Substitutions in a minibinder against a Frigidibacter polyketide cyclase family protein

The starting design is a 64-residue minibinder, two helices joined by a serine-rich loop, and it has no reliable modelled position on its target. That target is a Frigidibacter protein of the polyketide cyclase / dehydrase and lipid transport family, or possibly one domain of it. All structures and binding effects here are inferred by computation, not observed.

Target sequence: MKFSTKEDIEAPVAFVFAELSDFDGFERAAMRRGATIKRLDRRTEPVAGMSWALEFRWRGRERKMVTDMTAYDPPQAMAFLAESAGFEMVLELSFLEMSRRRTRLAVELQIKPRTLASRIMLQSLKLGKAKLSRKFAARVRMAADEIEARHLKQQS

Starting design: ESLLEEVLRFDDEFDRELEEEAEEEDSSSSSSSGSFFFRRSMSAPARIFLWAINLVAVLEDLAQ

Each candidate is built on the running best and compared with it. Substitutions are always in the binder, and they carry forward only when a candidate becomes the running best.

1. What does A52→L do in the second helix, where the alanine has no defined partner? It is predicted to be neutral. The leucine lies against the target's L91 and L109, but this hydrophobic contact is apparently not enough to improve the design.

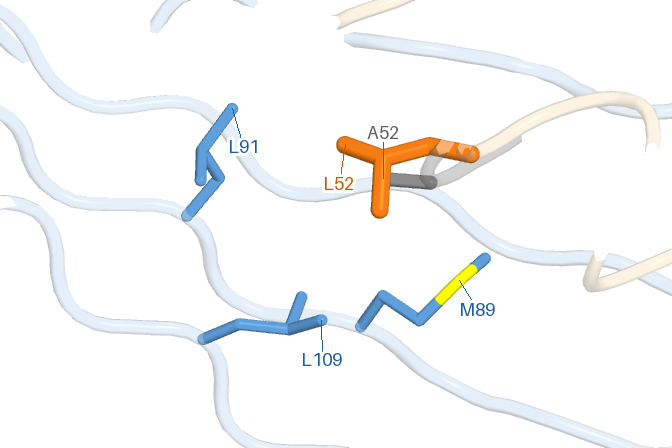
A52→L near target M89, L91 and L109, with the old side chain gray, the new one orange and target residues blue. Each close-up shows one of several predicted models, with close polar atoms joined by dashes; some don't hold up in repeat predictions, and the text doesn't count them.

2. How does E6→K + A44→L + L55→I fare, changing one residue in the first helix and two in the second, none with known contacts? The modelled interaction stays about the same. The binder still finds no settled position, so little can be learned about these sites.

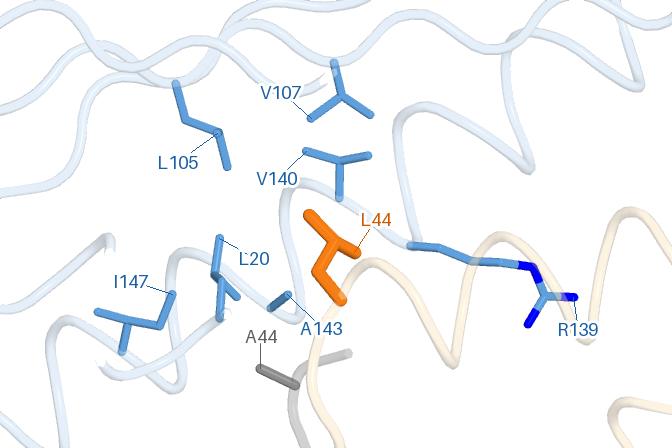
A44→L with target L20, V140, A143 and I147.

3. What follows from F10→H + D11→R + L50→Y, again at positions in both helices without established partners? The set is predicted to be neutral. H10 meets the target's W58 and R59, R11 meets its K135, and Y50 rests on its F26, A29 and A30, hydrogen bonding to the backbone there. These contacts bring no clear gain.

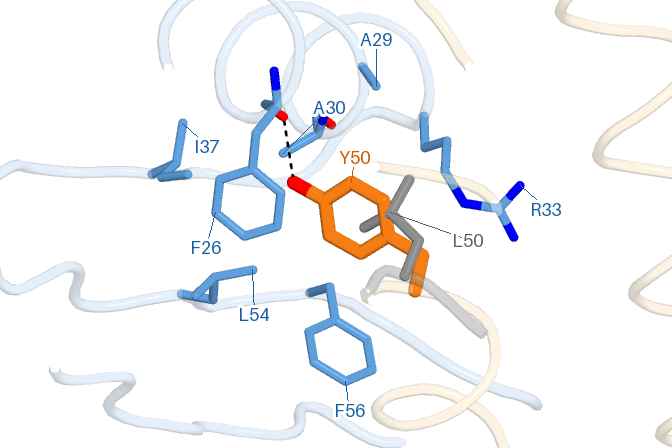
L50→Y with target F26, A29, A30 and R33.

4. Does L62→A, which trims an unplaced leucine near the end of the second helix, make a difference? No change in stability is predicted. The binder's position remains uncertain, and the starting design is still the running best.

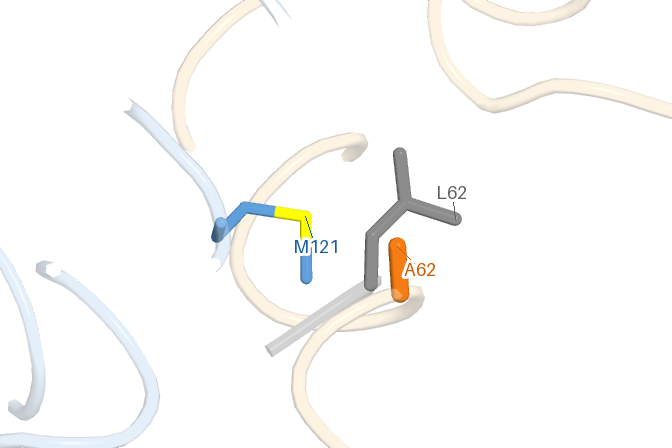
L62→A with target M121.

5. What about D15→E + L18→A in the first helix, joined by P45→F early in the second, all without defined contacts so far? The modelled interaction gets much stronger, and this becomes the running best. F45 settles among the target's L20, F23, F26 and F80. E15 forms a salt bridge with target R139 and touches M142, while A18 only grazes R33. An aromatic ring in a hydrophobic pocket is a plausible anchor, but the three substitutions share the credit.

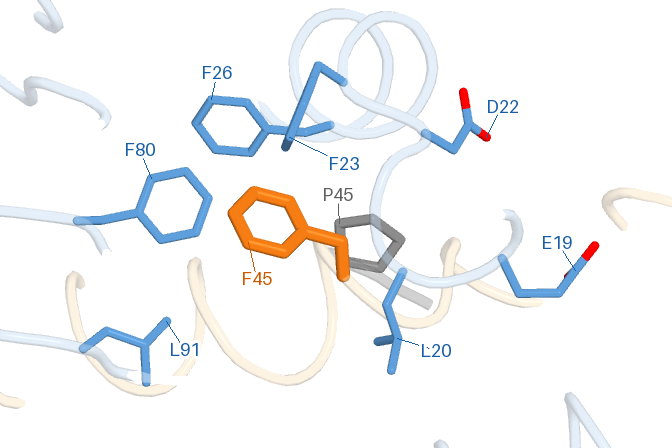
P45→F with target L20, F23, F26 and F80.

6. What happens with V58→T, where the second-helix valine leans on the target's W58? It is predicted to be neutral. The more polar threonine only brushes target W58 and R59. Meanwhile binder N54 gains contact with that tryptophan and L59 with target M121, as E15 leaves M142, so gains and losses may cancel.

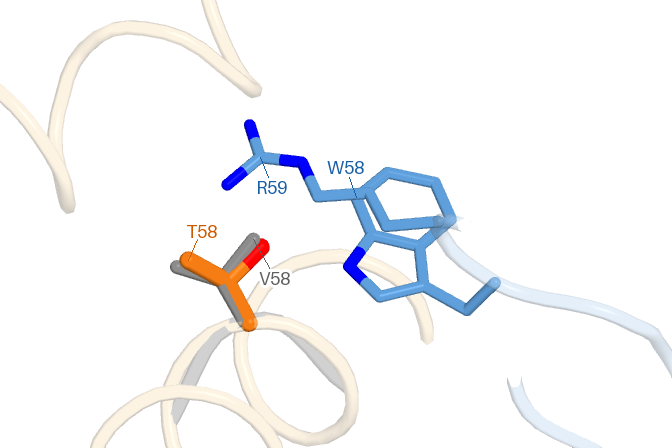
V58→T with target W58 and R59.

7. How does the second helix take F49→M + W51→Y + N54→G? F49 sits against the target's F26, T67, M89 and L91, W51 against its K135, F136 and R139, and N54 skims its R33 and W58. The combination is predicted to stabilize the complex and becomes the running best. M49 trades target M89 for F80, Y51 keeps only R139, and G54 has no lasting partner. Binder I53 now reaches target F26 and L4 reaches L132, though some other contacts lapse. Smaller side chains may let the helix seat better, but no single substitution can be credited.

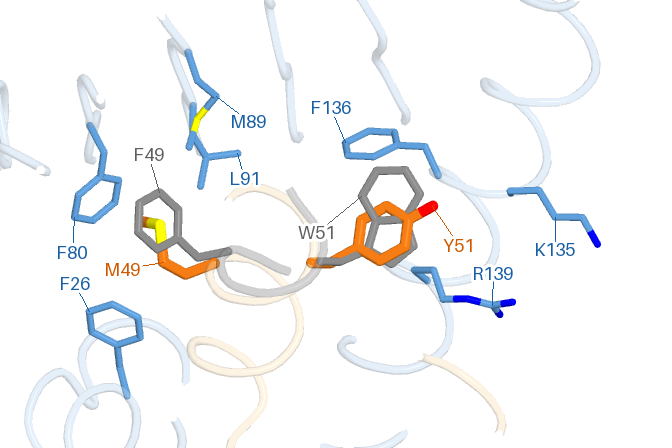
F49→M and W51→Y with target F26, F80, M89, L91, K135, F136 and R139.

8. What comes of F14→L + F45→M + L55→Y? First-helix F14 grazes the target's R33, F45 fills its pocket at L20, F23, F26 and F80, and L55 touches its I111. The set is predicted to be strongly deleterious, and the binder no longer has a dependable placement. Losing the ring at 45 is a reasonable suspect, though either accompanying substitution could contribute.

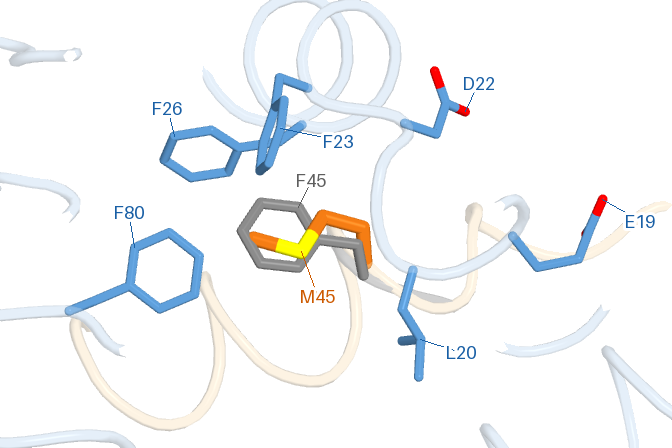
F45→M with target L20, F23, F26 and F80.

9. What is the effect of I53→A, midway along the second helix, where isoleucine contacts the target's F26, F56 and M65? The modelled interaction gets weaker. Alanine scarcely reaches target L54, F56 and M65, and binder M49 loses its hold on target T67, F80 and L91, despite new contacts elsewhere. The isoleucine probably both fills a hydrophobic space and keeps the neighbouring turn in place.

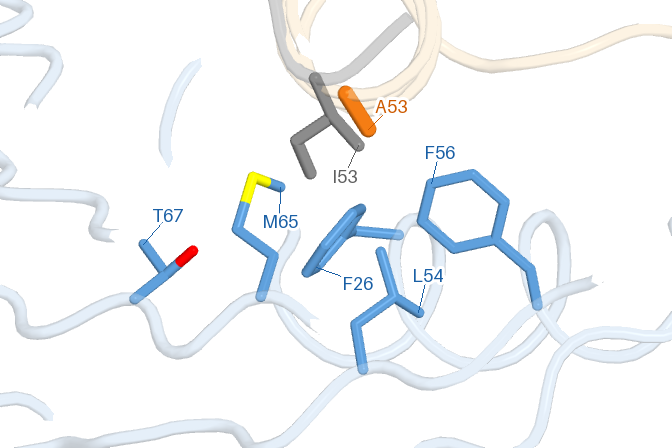
I53→A with target F26, L54, F56 and M65.

10. How does A44→K fare at the start of the second helix, where alanine nestles against the target's A143 and I147? It is predicted to destabilize the complex. Lysine keeps those contacts, touches target E146 and forms a salt bridge with E19, but also approaches the positive R150. Binder I48 loses target A143. Repulsion and extra bulk may outweigh the new ion pair.

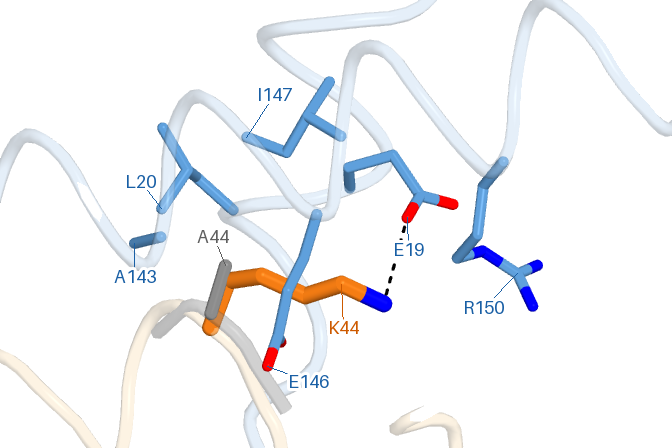
A44→K with target E19, A143, E146, I147 and R150.

11. What does R9→N + E17→V + F38→T do? In the first helix, R9 lies near the target's like-charged R59 and E17 pairs with its R33, while F38 in the loop has no regular partner. The combination is predicted to be deleterious. N9 and T38 make no persistent contact, and V17 only skims target R33. The lost salt bridge may cost more than the relieved repulsion returns, although it is not tested alone.

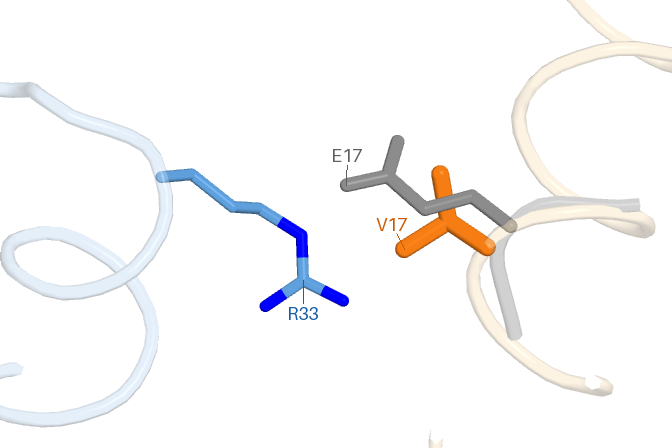
E17→V with target R33.

12. Does F38→Y matter, at a loop position with no consistent hold on the target? The prediction is neutral. Tyrosine finds no steady partner either, so its added hydroxyl seems to have nothing to act on.

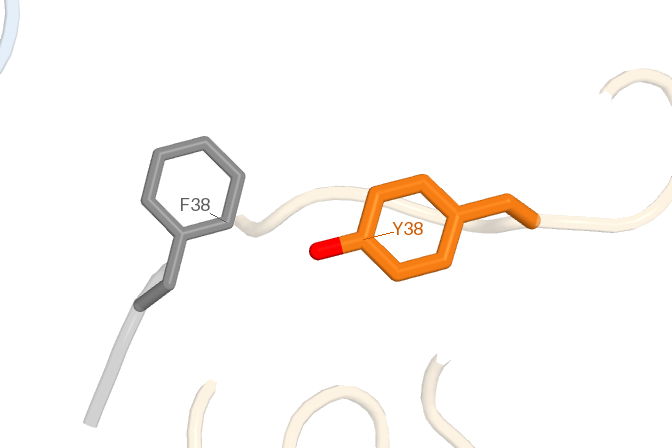
F38→Y, with the old binder laid onto the new pose and no target residue close enough to be drawn.

13. And L55→F, where the second-helix leucine rests on the target's I111? The modelled interaction is essentially unchanged. Phenylalanine keeps that contact and adds target F3, but binder L59 loses I111. There appears to be room for a ring, which redistributes contact without a net benefit.

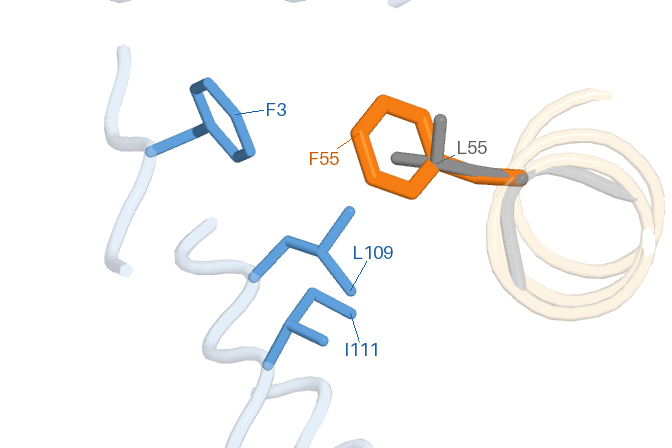
L55→F with target F3, L109 and I111.

14. What results from E17→P + A44→V + I48→V? E17 makes the salt bridge to the target's R33, A44 touches its A143 and I147, and I48, one turn along, its L91 and A143. The set is predicted to destabilize the complex severely. P17 has no stable contact, V44 extends to target L20 and E146, and both V48 and binder R47 lose target A143. Proline may distort the first helix while the valines shift the second, but their effects cannot be separated.

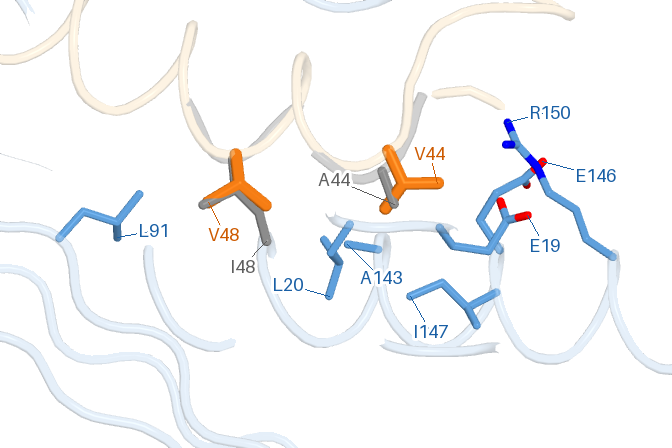
A44→V and I48→V with target L20, L91, A143, E146 and I147.

15. What happens under L8→M + F14→I + Y51→L? First-helix L8 lies along the target's K131, L132 and K135, F14 lightly meets its R33, and second-helix Y51 lies against its R139. The modelled interaction gets far weaker, and no reliable placement remains. As in candidate 8, F14 is replaced, hinting that it matters more than its slight contact suggests, perhaps within the binder's own fold. The other substitutions could equally be responsible.

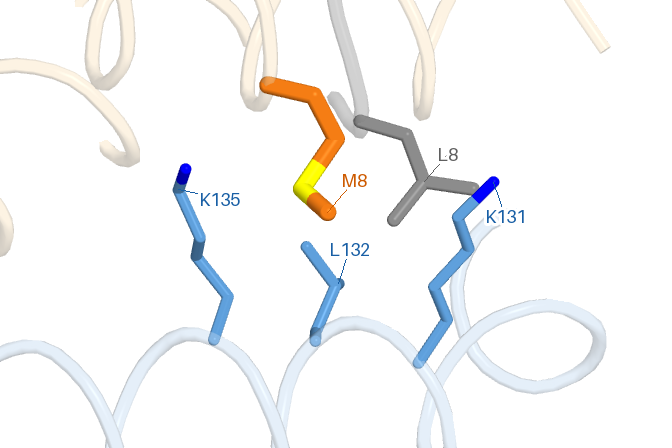
L8→M with target K131, L132 and K135.

16. What does L3→P do near the start of the first helix, where leucine touches the target's L125? It is predicted to be beneficial and gives a new running best. Proline contacts target M121 instead, and binder L62 and A63 join it there. A helix's first turn accommodates proline well, and the compact ring may let both ends of the binder gather around that methionine.

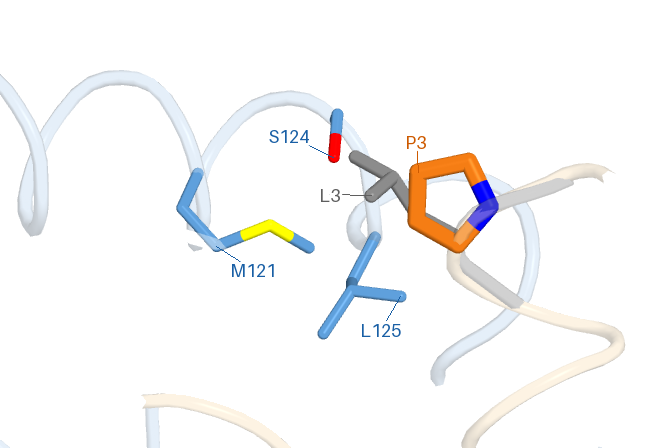
L3→P with target M121, S124 and L125.

17. How does P3→L + L59→A + A63→D turn out? P3 touches the target's M121, and late in the second helix L59 contacts its F87 and I111, and A63 its F87 and M121. The set is predicted to be highly deleterious. L3 reaches target M121 and L125, A59 keeps only F87, and D63 loses F87 and just brushes the stretch around M121. Undoing the proline likely explains part of the loss. Shrinking one hydrophobic side chain and putting a charge in place of another may add to it.

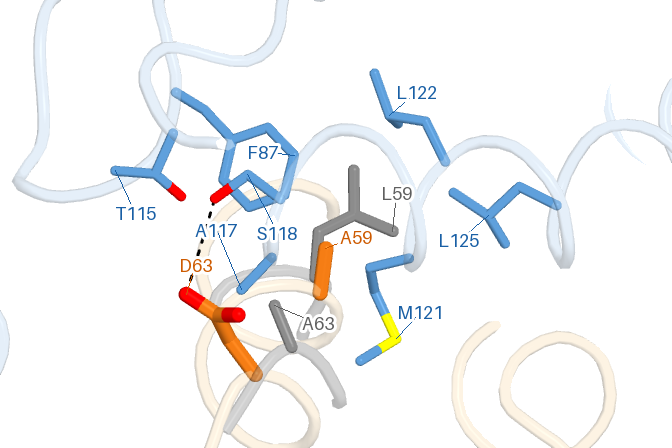
L59→A and A63→D with target F87, A117, S118 and M121.

18. What of L50→F + A52→L + L62→A, all in the second helix? L50 lies on the target's F26, A29 and A30, A52 on its M89 and L109, and L62 on its M121. Together they are predicted to be neutral. F50 exchanges target F26 for R33, while L52 and A62 keep the same partners, and contacts elsewhere come and go. These sites seem tolerant of size changes, though opposing effects could be hidden.

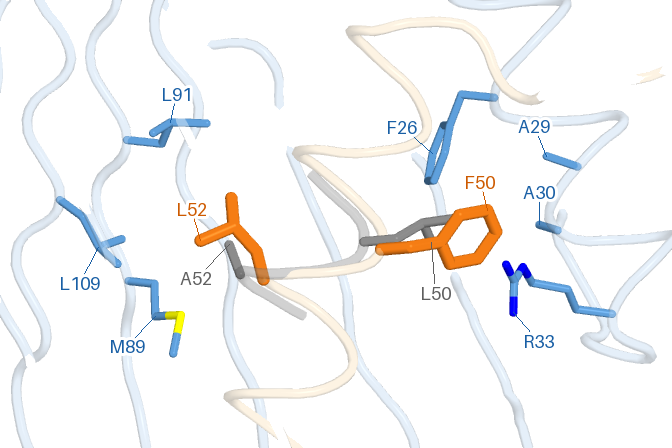
L50→F and A52→L with target F26, A29, A30, R33, M89 and L109.

19. What does F37→E change, at a loop residue with no enduring target contact? It is predicted neither to stabilize nor to destabilize the complex. Glutamate also stays unengaged, suggesting that this position contributes little to the interface.

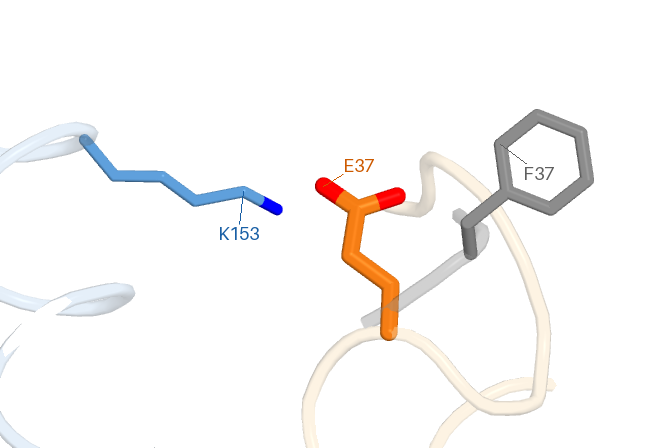
F37→E with target K153.

The overall best is candidate 16, which carries L3→P + D15→E + L18→A + P45→F + F49→M + W51→Y + N54→G. Its interface is modelled with confidence, and its predicted interaction is far stronger than that of the starting design.

Final design: ESPLEEVLRFDDEFEREAEEEAEEEDSSSSSSSGSFFFRRSMSAFARIMLYAIGLVAVLEDLAQ

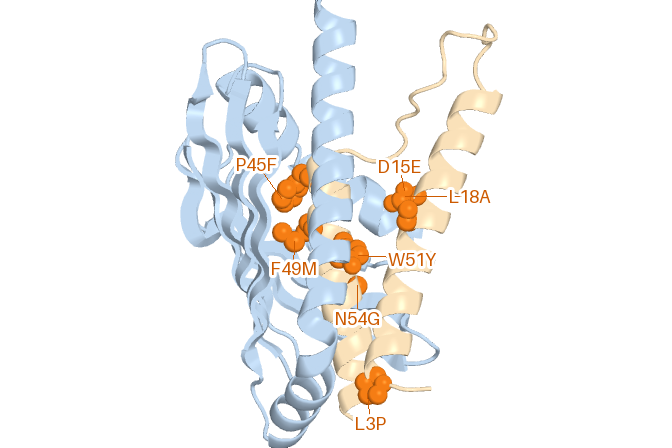
The whole final complex, with the target pale blue, the binder pale orange and side chains that differ from the start as orange spheres.

What does this target want from a binder? The predictions favor a hydrophobic second helix laid along its nonpolar strand and helix residues. Binder F45 occupies the pocket of target L20, F23, F26 and F80, and I48, M49, I53, V56 and L59 continue that face toward target F87 and I111. The direct evidence is for a sizeable hydrophobic side chain at 53 and alanine over lysine at 44. Support for an aromatic at 45 and leucine at 59 comes from combined substitutions.

At the binder's ends, the predictions favor proline at 3 and, less certainly, a nonpolar residue at 63, both beside target M121. Around the edge, acidic side chains suit the target's arginines: binder D11 and E15 lie at target R139, E17 at R33, E6 and E13 at R59, and D61 at R63. Binder positions 37, 38, 55 and 58 tolerate the single substitutions tried.

The predictions argue against hollowing out the hydrophobic face or placing a positive charge at 44, near target R150. They also suggest caution over proline in the middle of the first helix and over replacing binder F14 or E17, though those changes are only seen alongside others.